Antibody Fv variants against a DUF503 domain-containing protein

The site on this DUF503 domain-containing protein from Planctomycetota is largely helical, and it mixes hydrophobic side chains with asparagines, serines and arginines. A binder has to cover the hydrophobic groups without stranding their polar neighbours away from water or a hydrogen-bond partner.

Target sequence: MNLEFYKSNDTVIGIVNIRLVIRSANTLKDKRRIIKSLKDRIKNNFNVSIAETGSLDHCQYSQIGIAMVGNDNRYVNSVLSNLINLIRCANSVELVDYKLEFV

Starting Fv: VH: QVQLQQSGPRLVRPSQTLSLTCAISGDSVSGIESFWSWIRQSPSRGLEWLGRTYTFLGPSNDYAVSVKSRITVNPDTSRNQFTLQLNSVTPEDTALYYCARLGEIGGDVIPAFFYWGQGTLVTVSS VL: QSALTQPASVSGSPGQSITISCTGTSSDVRSLDELSWYQQHPDKAPKVLLYEVSKRPSGVSSRFSGSKSGNTASLTISGLQAEDQADYHCSSWGSGGKPVFGGGTKLTVL

Modelled complex:
Amino acid sequence: MNLEFYKSNDTVIGIVNIRLVIRSANTLKDKRRIIKSLKDRIKNNFNVSIAETGSLDHCQYSQIGIAMVGNDNRYVNSVLSNLINLIRCANSVELVDYKLEFV
Amino acid sequence: QVQLQQSGPRLVRPSQTLSLTCAISGDSVSGIESFWSWIRQSPSRGLEWLGRTYTFLGPSNDYAVSVKSRITVNPDTSRNQFTLQLNSVTPEDTALYYCARLGEIGGDVIPAFFYWGQGTLVTVSS
Amino acid sequence: QSALTQPASVSGSPGQSITISCTGTSSDVRSLDELSWYQQHPDKAPKVLLYEVSKRPSGVSSRFSGSKSGNTASLTISGLQAEDQADYHCSSWGSGGKPVFGGGTKLTVL
Repeated sequence: MNLEFYKSNDTVIGIVNIRLVIRSANTLKDKRRIIKSLKDRIKNNFNVSIAETGSLDHCQYSQIGIAMVGNDNRYVNSVLSNLINLIRCANSVELVDYKLEFV
Repeated sequence: QVQLQQSGPRLVRPSQTLSLTCAISGDSVSGIESFWSWIRQSPSRGLEWLGRTYTFLGPSNDYAVSVKSRITVNPDTSRNQFTLQLNSVTPEDTALYYCARLGEIGGDVIPAFFYWGQGTLVTVSS
Repeated sequence: QSALTQPASVSGSPGQSITISCTGTSSDVRSLDELSWYQQHPDKAPKVLLYEVSKRPSGVSSRFSGSKSGNTASLTISGLQAEDQADYHCSSWGSGGKPVFGGGTKLTVL
């Protein structure tokens, strides 16, 4: 077996952590509905893994983690950056900040 | 290539509803990365964004505070167009109305209006 | 008041450089990083010149450049030509992700 064949040099993982404010949410149920819709729309239209990772019990704040596996850092960065731009253009959630990293 | 073609009446009486249509070619009104806006222009107020429709987070509409109580923007997937309805108009609603779309480069949405309709001058007067 | 302030007019002679400013307030504009510039000739729709402060779409002359410092963005037109006589609008994003426009600047080429 060629050991070079199993090297992970071609596999990259991009992670973006996003903080959101959901100004339209008046209850925790409202926030969870909005966040579920966001997660479902992204999961169904982009090849990424997504979860709410913080502020789970806050009715207006949310932290979202998104991860993408690919073979090219530039392409993965492009997809994750486009997701950030889409979120920035929408009104139902407000982007506070984000951090994009590669592992 | 995305193109936007506007239609609708140019004269509307006060208290009536202003209705305009923007027909889309080269893209889908329901595209997940597409944001469709109405913008108007008058000498006294300059360019003024009125509202938008988009589907990224499910069917969604956002409206400018100044017109929020009177405006509706609706997509029509069967005709691939979107409409503006502005109720209870006054002479202050006289303006040149544009439909517009955010841009895209390399498949990425760009937060700037790259595509504009030809403009429709709507006069509100008795 | 407008969230983005532009001078009402500027003028310049052919071959010179001119600069148009666009100043935002921190309370009304989230960030100038998303600022765009539009050129508008009489009886025409606006045309995007720059997006994200300084990026040019394909087909826009390199004579158009953009920058920002603090809460002020600038459009610079070098090598001024007669066809540059137009209205220029800046635009950015306010609270709730809603677009805002500056009041516009009329450029006269002398």

All structures and outcomes here are computed rather than measured, and each gain or loss reflects how a structure prediction model rates that variant's interface. Binder residues carry H: for the heavy chain or L: for the light chain, and target residues have no prefix. Numbering is sequential along each chain. Each mutant is made from and compared with the template, the best design so far. The first template is the starting Fv, which has no reliable modelled placement on the target.

Mutant 1. H:F35M + H:Y54V replaces aromatic residues in CDR-H1 and CDR-H2, neither of which has contacts that can be assigned. The pair is predicted to weaken binding. Placement remains uncertain, so the structure offers no explanation.

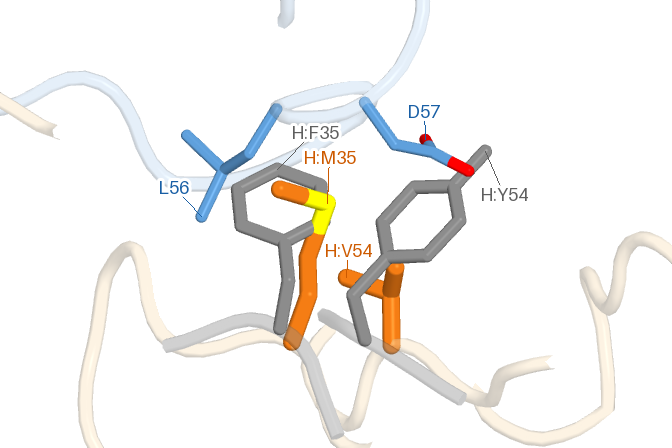
H:F35M + H:Y54V near target L56 and D57, with the old binder laid onto the new pose, old side chains in gray, new ones in orange and target residues in blue. The close-ups each come from a single predicted structure, whose polar contacts are dashed; the text counts only contacts that most of the models share.

Mutant 2. H:F35M + H:T55I pairs the same methionine with a hydrophobic replacement for a CDR-H2 threonine, again with no known contacts beforehand. The result is a predicted loss, and the Fv still finds no dependable pose. H:F35M is common to both mutants but is not tested alone, so it cannot take the blame.

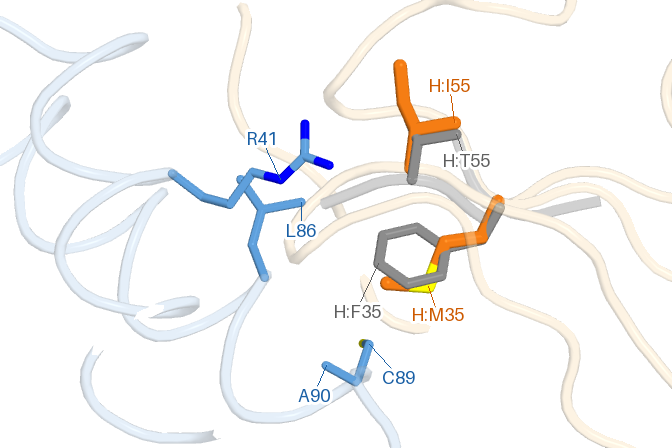
H:F35M + H:T55I with target R41, L86, C89 and A90.

Mutant 3. H:D108V exchanges a CDR-H3 aspartate, whose partners are undefined, for a small branched hydrophobic residue. It is predicted to strengthen binding greatly and becomes the template. The Fv now has a defined pose, with H:V108 against S78 and N82. A carboxylate is costly to bury without a compensating charge, so valine probably lets the loop settle on this uncharged stretch of helix.

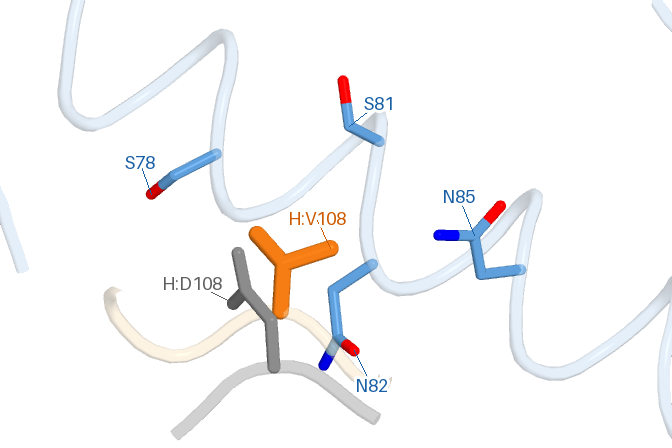
H:D108V with target S78, S81, N82 and N85.

Mutant 4. H:L57V + L:G96A shortens a CDR-H2 leucine resting on L38 and adds a methyl group to a CDR-L3 glycine that grazes N91. Binding is predicted to weaken. Both contacts persist, and H:I32, H:L102 and H:V109 gain packing on R41, C89 and N85 respectively, but the backbone of H:F56 loses its hydrogen bond to R41. A shift in the seating of CDR-H2 may outweigh the added contacts, though either change could be responsible.

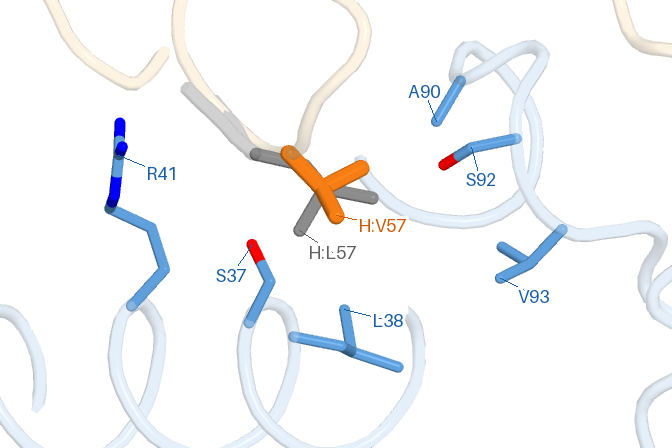
H:L57V with target S37, L38, R41, A90, S92 and V93.

Mutant 5. H:R52M replaces a CDR-H2 arginine that donates a hydrogen bond to the backbone of C89. Predicted binding is about level, and the template keeps its arginine. H:M52 only brushes C89, while H:L102 now packs against that residue. The hydrogen bond seems dispensable here, perhaps because a long side chain remains and the new packing compensates.

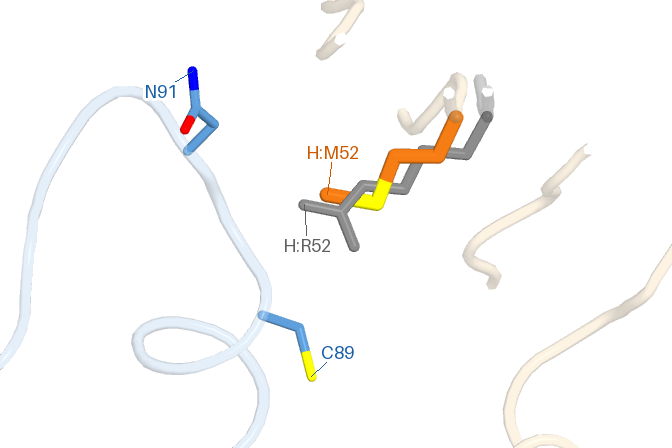
H:R52M with target C89 and N91.

Mutant 6. H:F35P puts proline in place of the CDR-H1 phenylalanine that lies against L86 and C89. A large predicted loss follows, and the Fv can no longer be placed reliably. Proline removes the aromatic surface and a backbone NH while restricting the chain, so it may disturb both the hydrophobic contact and the shape of the loop.

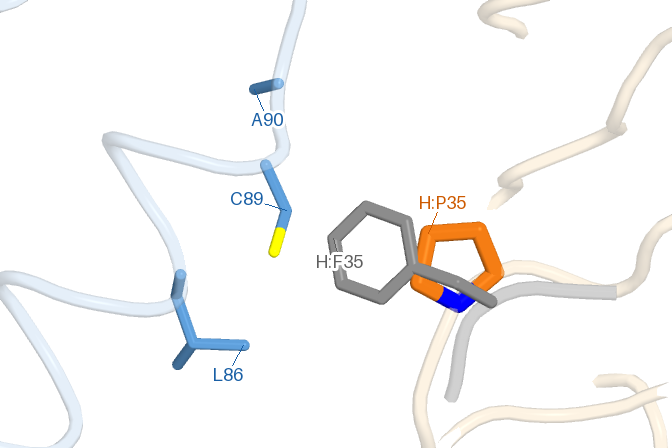
H:F35P laid onto the earlier design's pose, with target L86, C89 and A90.

Mutant 7. H:F56Y + H:G106L alters CDR-H2 and CDR-H3. H:F56 sits against I42, L86 and I87 and bonds to R41 through its backbone, while H:G106 makes glancing contact with S78. Together the changes are predicted to weaken binding sharply, leaving no trustworthy pose. A tyrosine hydroxyl may fit poorly among those hydrophobic residues, but its effect cannot be separated from that of the leucine.

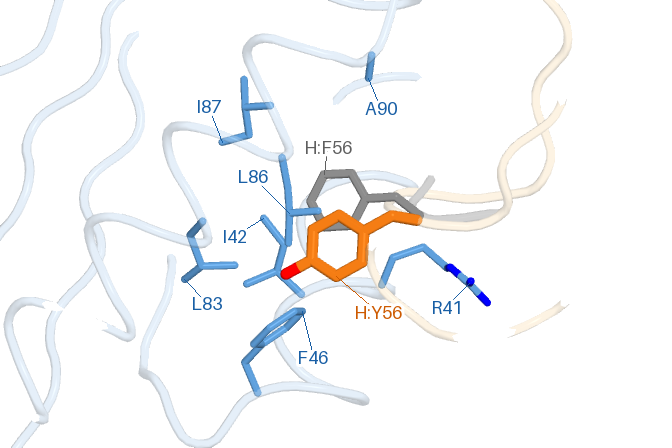
H:F56Y laid onto the earlier design's pose, with target R41, I42, F46, L83, L86, I87 and A90.

Mutant 8. H:G106K places a long, positively charged side chain at the glycine that skims S78. The prediction is essentially unchanged, and the template stays. H:K106 finds no lasting partner, although H:L102 gains contact with C89. The lysine probably points into solvent, where it costs and contributes little.

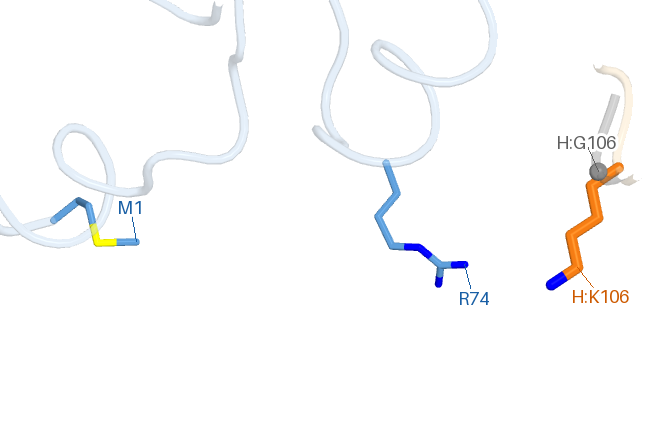
H:G106K with target M1 and R74.

Mutant 9. H:L57F + L:R30W introduces two aromatic residues. H:L57 rests on L38, and L:R30 in CDR-L1 lies along R88 and hydrogen-bonds to its backbone despite their like charges. The outcome is a large predicted loss. H:F57 reaches both L38 and A90, but L:W30 holds no consistent contact, and H:E33 comes away from F46. Losing the light chain's hold on R88 is a plausible cause, as is crowding by the larger H:F57.

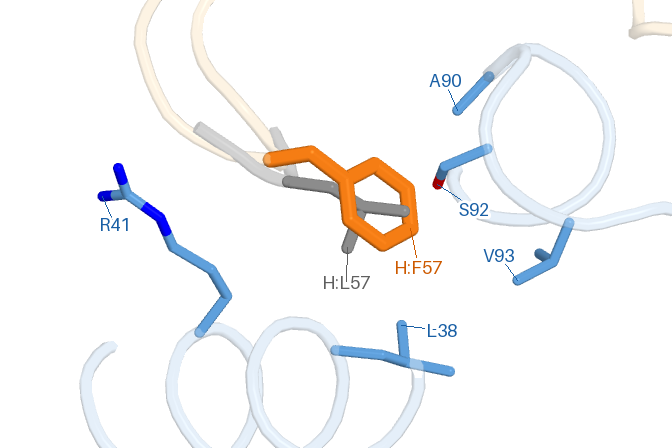
H:L57F with target L38, R41, A90, S92 and V93.

Mutant 10. H:Y54L + H:F56L turns two CDR-H2 rings into leucines. H:Y54 covers A90 and hydrogen-bonds to the backbone of N91, while H:F56 contacts I42, L86 and I87 and makes its backbone bond to R41. Binding is predicted to weaken greatly, and the pose becomes uncertain. Hydrophobic character alone appears insufficient at one or both positions, since leucine lacks the reach and flat face of a ring.

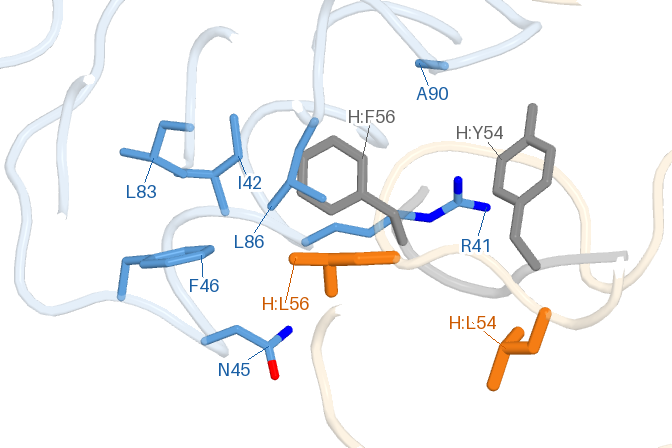
H:Y54L + H:F56L with target R41, I42, N45, F46, L83, L86 and A90.

Mutant 11. H:G106H puts an imidazole ring on the glycine at the edge of S78. There is no clear predicted gain or loss, so glycine is retained. Like lysine, H:H106 has no stable target contact, and H:L102 again meets C89. This position seems to have room for polar side chains but little to offer them.

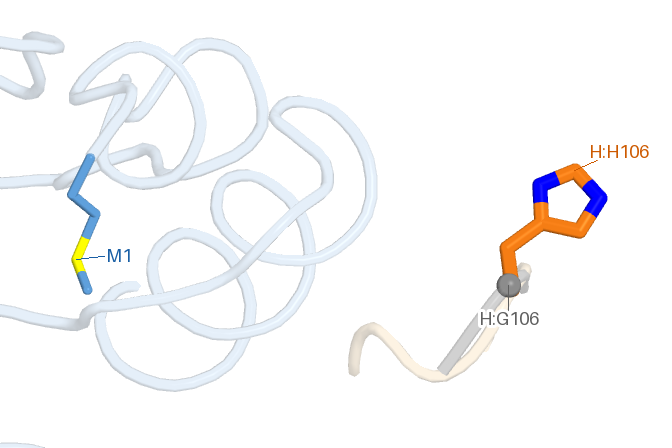
H:G106H with target M1.

Mutant 12. H:T55R + L:E34Q changes a CDR-H2 threonine whose backbone bonds to R41 and a CDR-L1 glutamate that forms a salt bridge with R88. The pair gives a predicted gain and is carried forward. H:R55 keeps the backbone bond, and L:Q34 packs against R88 without the charge pairing. Elsewhere, H:L57 gains contact with R41 and the backbone of H:G107 loses a hydrogen bond to N82. The salt bridge may do little more than repay the cost of desolvating it, but neither change can be credited alone.

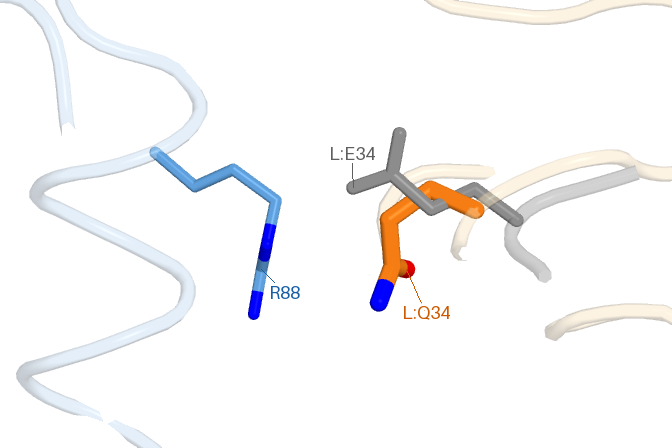
L:E34Q with target R88.

Mutant 13. H:F56L, now on its own, replaces the ring that in this template nestles among I42, F46, L86 and I87. The predicted loss is large. H:L56 retains only L86, and framework residue H:D62 loses a hydrogen bond to N91. Phenylalanine probably spans this hydrophobic patch between the helices in a way that the shorter leucine cannot.

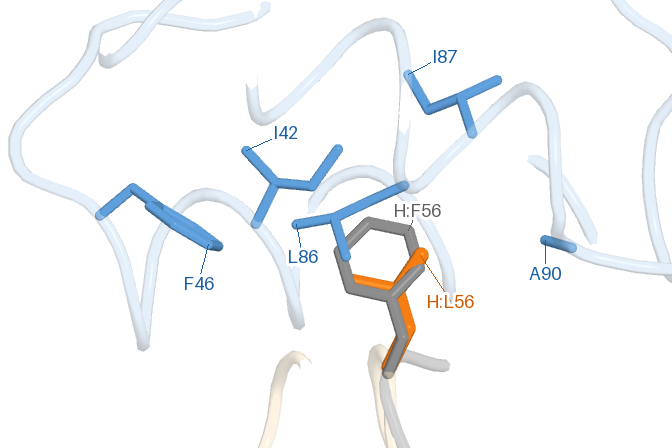
H:F56L with target I42, F46, L86, I87 and A90.

Mutant 14. L:W93L reduces a CDR-L3 tryptophan that leans on C89 to leucine. This is predicted to strengthen binding, and the change joins the template. L:L93 packs against R88 instead of C89. The smaller side chain may fit better along the aliphatic part of that arginine, which L:Q34 also contacts.

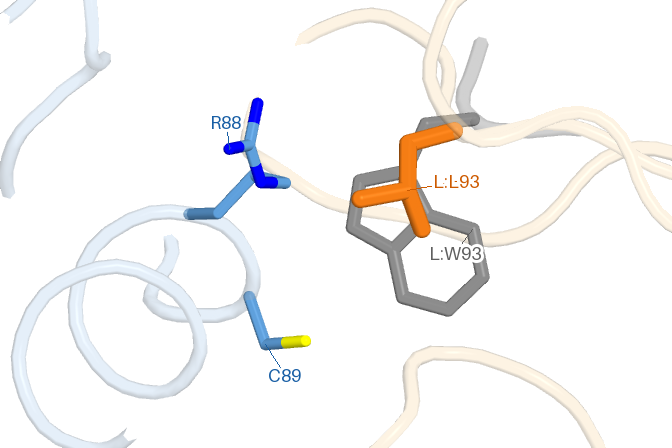
L:W93L with target R88 and C89.

Mutant 15. H:E33Y + H:G107H enlarges residues in CDR-H1 and CDR-H3. H:E33 lies across F46 and L86 and hydrogen-bonds to N82, which H:G107 touches only lightly. The mutant is predicted to weaken binding markedly. H:Y33 keeps the packing but not the hydrogen bond, while H:H107 bonds to N82 through its backbone. That bond may be a poor substitute for the glutamate's, or the added bulk at either position may strain the loops.

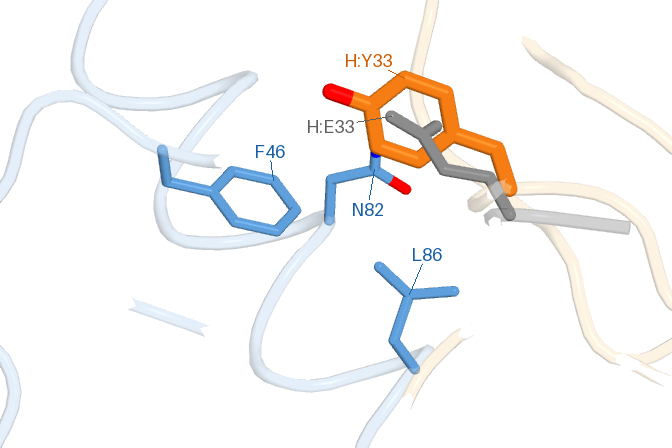
H:E33Y with target F46, N82 and L86.

Mutant 16. H:F35L substitutes an aliphatic side chain for the ring on L86 and C89. It brings a predicted loss. H:L35 holds C89 but no longer reaches L86, and although H:P111 gains contact with N85, the backbone bond from H:F56 to R41 disappears. The full ring appears necessary to cover both residues, a reading consistent with the proline mutant and the two methionine-containing pairs.

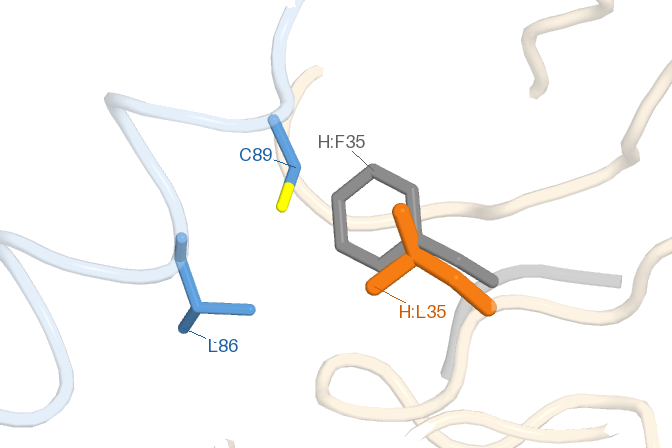
H:F35L with target L86 and C89.

Mutant 17. L:S95Y puts a large aromatic residue at a CDR-L3 serine with no regular target contact. Predicted binding hardly moves, and the change is not kept. H-bonding groups and ring notwithstanding, L:Y95 gains only packing against R23, a loop contact that is probably too exposed to add much.

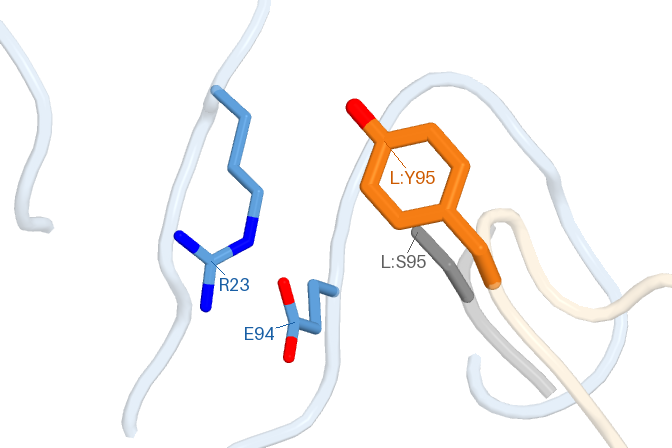
L:S95Y with target R23 and E94.

Mutant 18. H:R52A cuts the arginine that bonds to the backbone of C89 down to a methyl group. A large predicted loss results. H:A52 has no sustained contact, even as H:Y54 and the backbone of H:N61 form new hydrogen bonds to N91 and H:L57 reaches A90. Since methionine is tolerated here, albeit in an earlier template, the loss more likely reflects missing bulk than the missing charge or hydrogen bond.

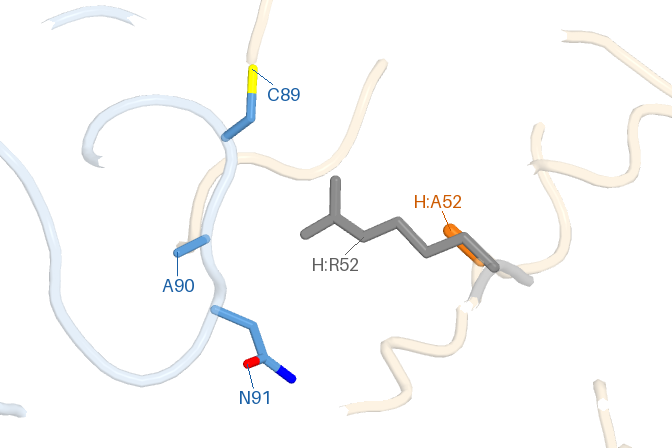
H:R52A with target C89, A90 and N91.

The best design overall is mutant 14, which carries H:T55R + H:D108V + L:E34Q + L:W93L. Its interface is confidently modelled, and it shows a large predicted gain over the start.

Final Fv: VH: QVQLQQSGPRLVRPSQTLSLTCAISGDSVSGIESFWSWIRQSPSRGLEWLGRTYRFLGPSNDYAVSVKSRITVNPDTSRNQFTLQLNSVTPEDTALYYCARLGEIGGVVIPAFFYWGQGTLVTVSS VL: QSALTQPASVSGSPGQSITISCTGTSSDVRSLDQLSWYQQHPDKAPKVLLYEVSKRPSGVSSRFSGSKSGNTASLTISGLQAEDQADYHCSSLGSGGKPVFGGGTKLTVL

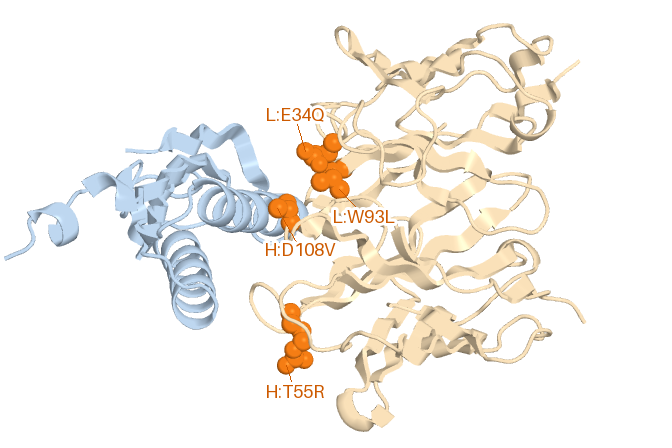
The whole final complex, with the target in pale blue, the binder in pale orange and the side chains that differ from the start as orange spheres.

The predictions favor a binder that covers the target's hydrophobic centre with aromatic rings: phenylalanine at H:56 against I42, F46, L86 and I87, and phenylalanine at H:35 against L86 and C89. They also favor a small, uncharged hydrophobic residue at H:108, where valine lies on S78, S81 and N82 while the neighbouring backbone of H:V109 bonds to N82 and N85. H:52 appears to need a long side chain near C89, with arginine and methionine about equal. Beside R88, leucine is preferred to tryptophan at L:93, and neutral glutamine at L:34 is favored in combination with arginine at H:55.

H:E33, H:Y54, H:L57 and L:R30 are sensible to keep, although the evidence for each comes only from paired changes. Larger side chains at the fringe positions H:106 and L:95 bring no predicted benefit. The predictions argue most clearly against aspartate at H:108, truncation to alanine at H:52, and giving up the ring at H:35 or H:56.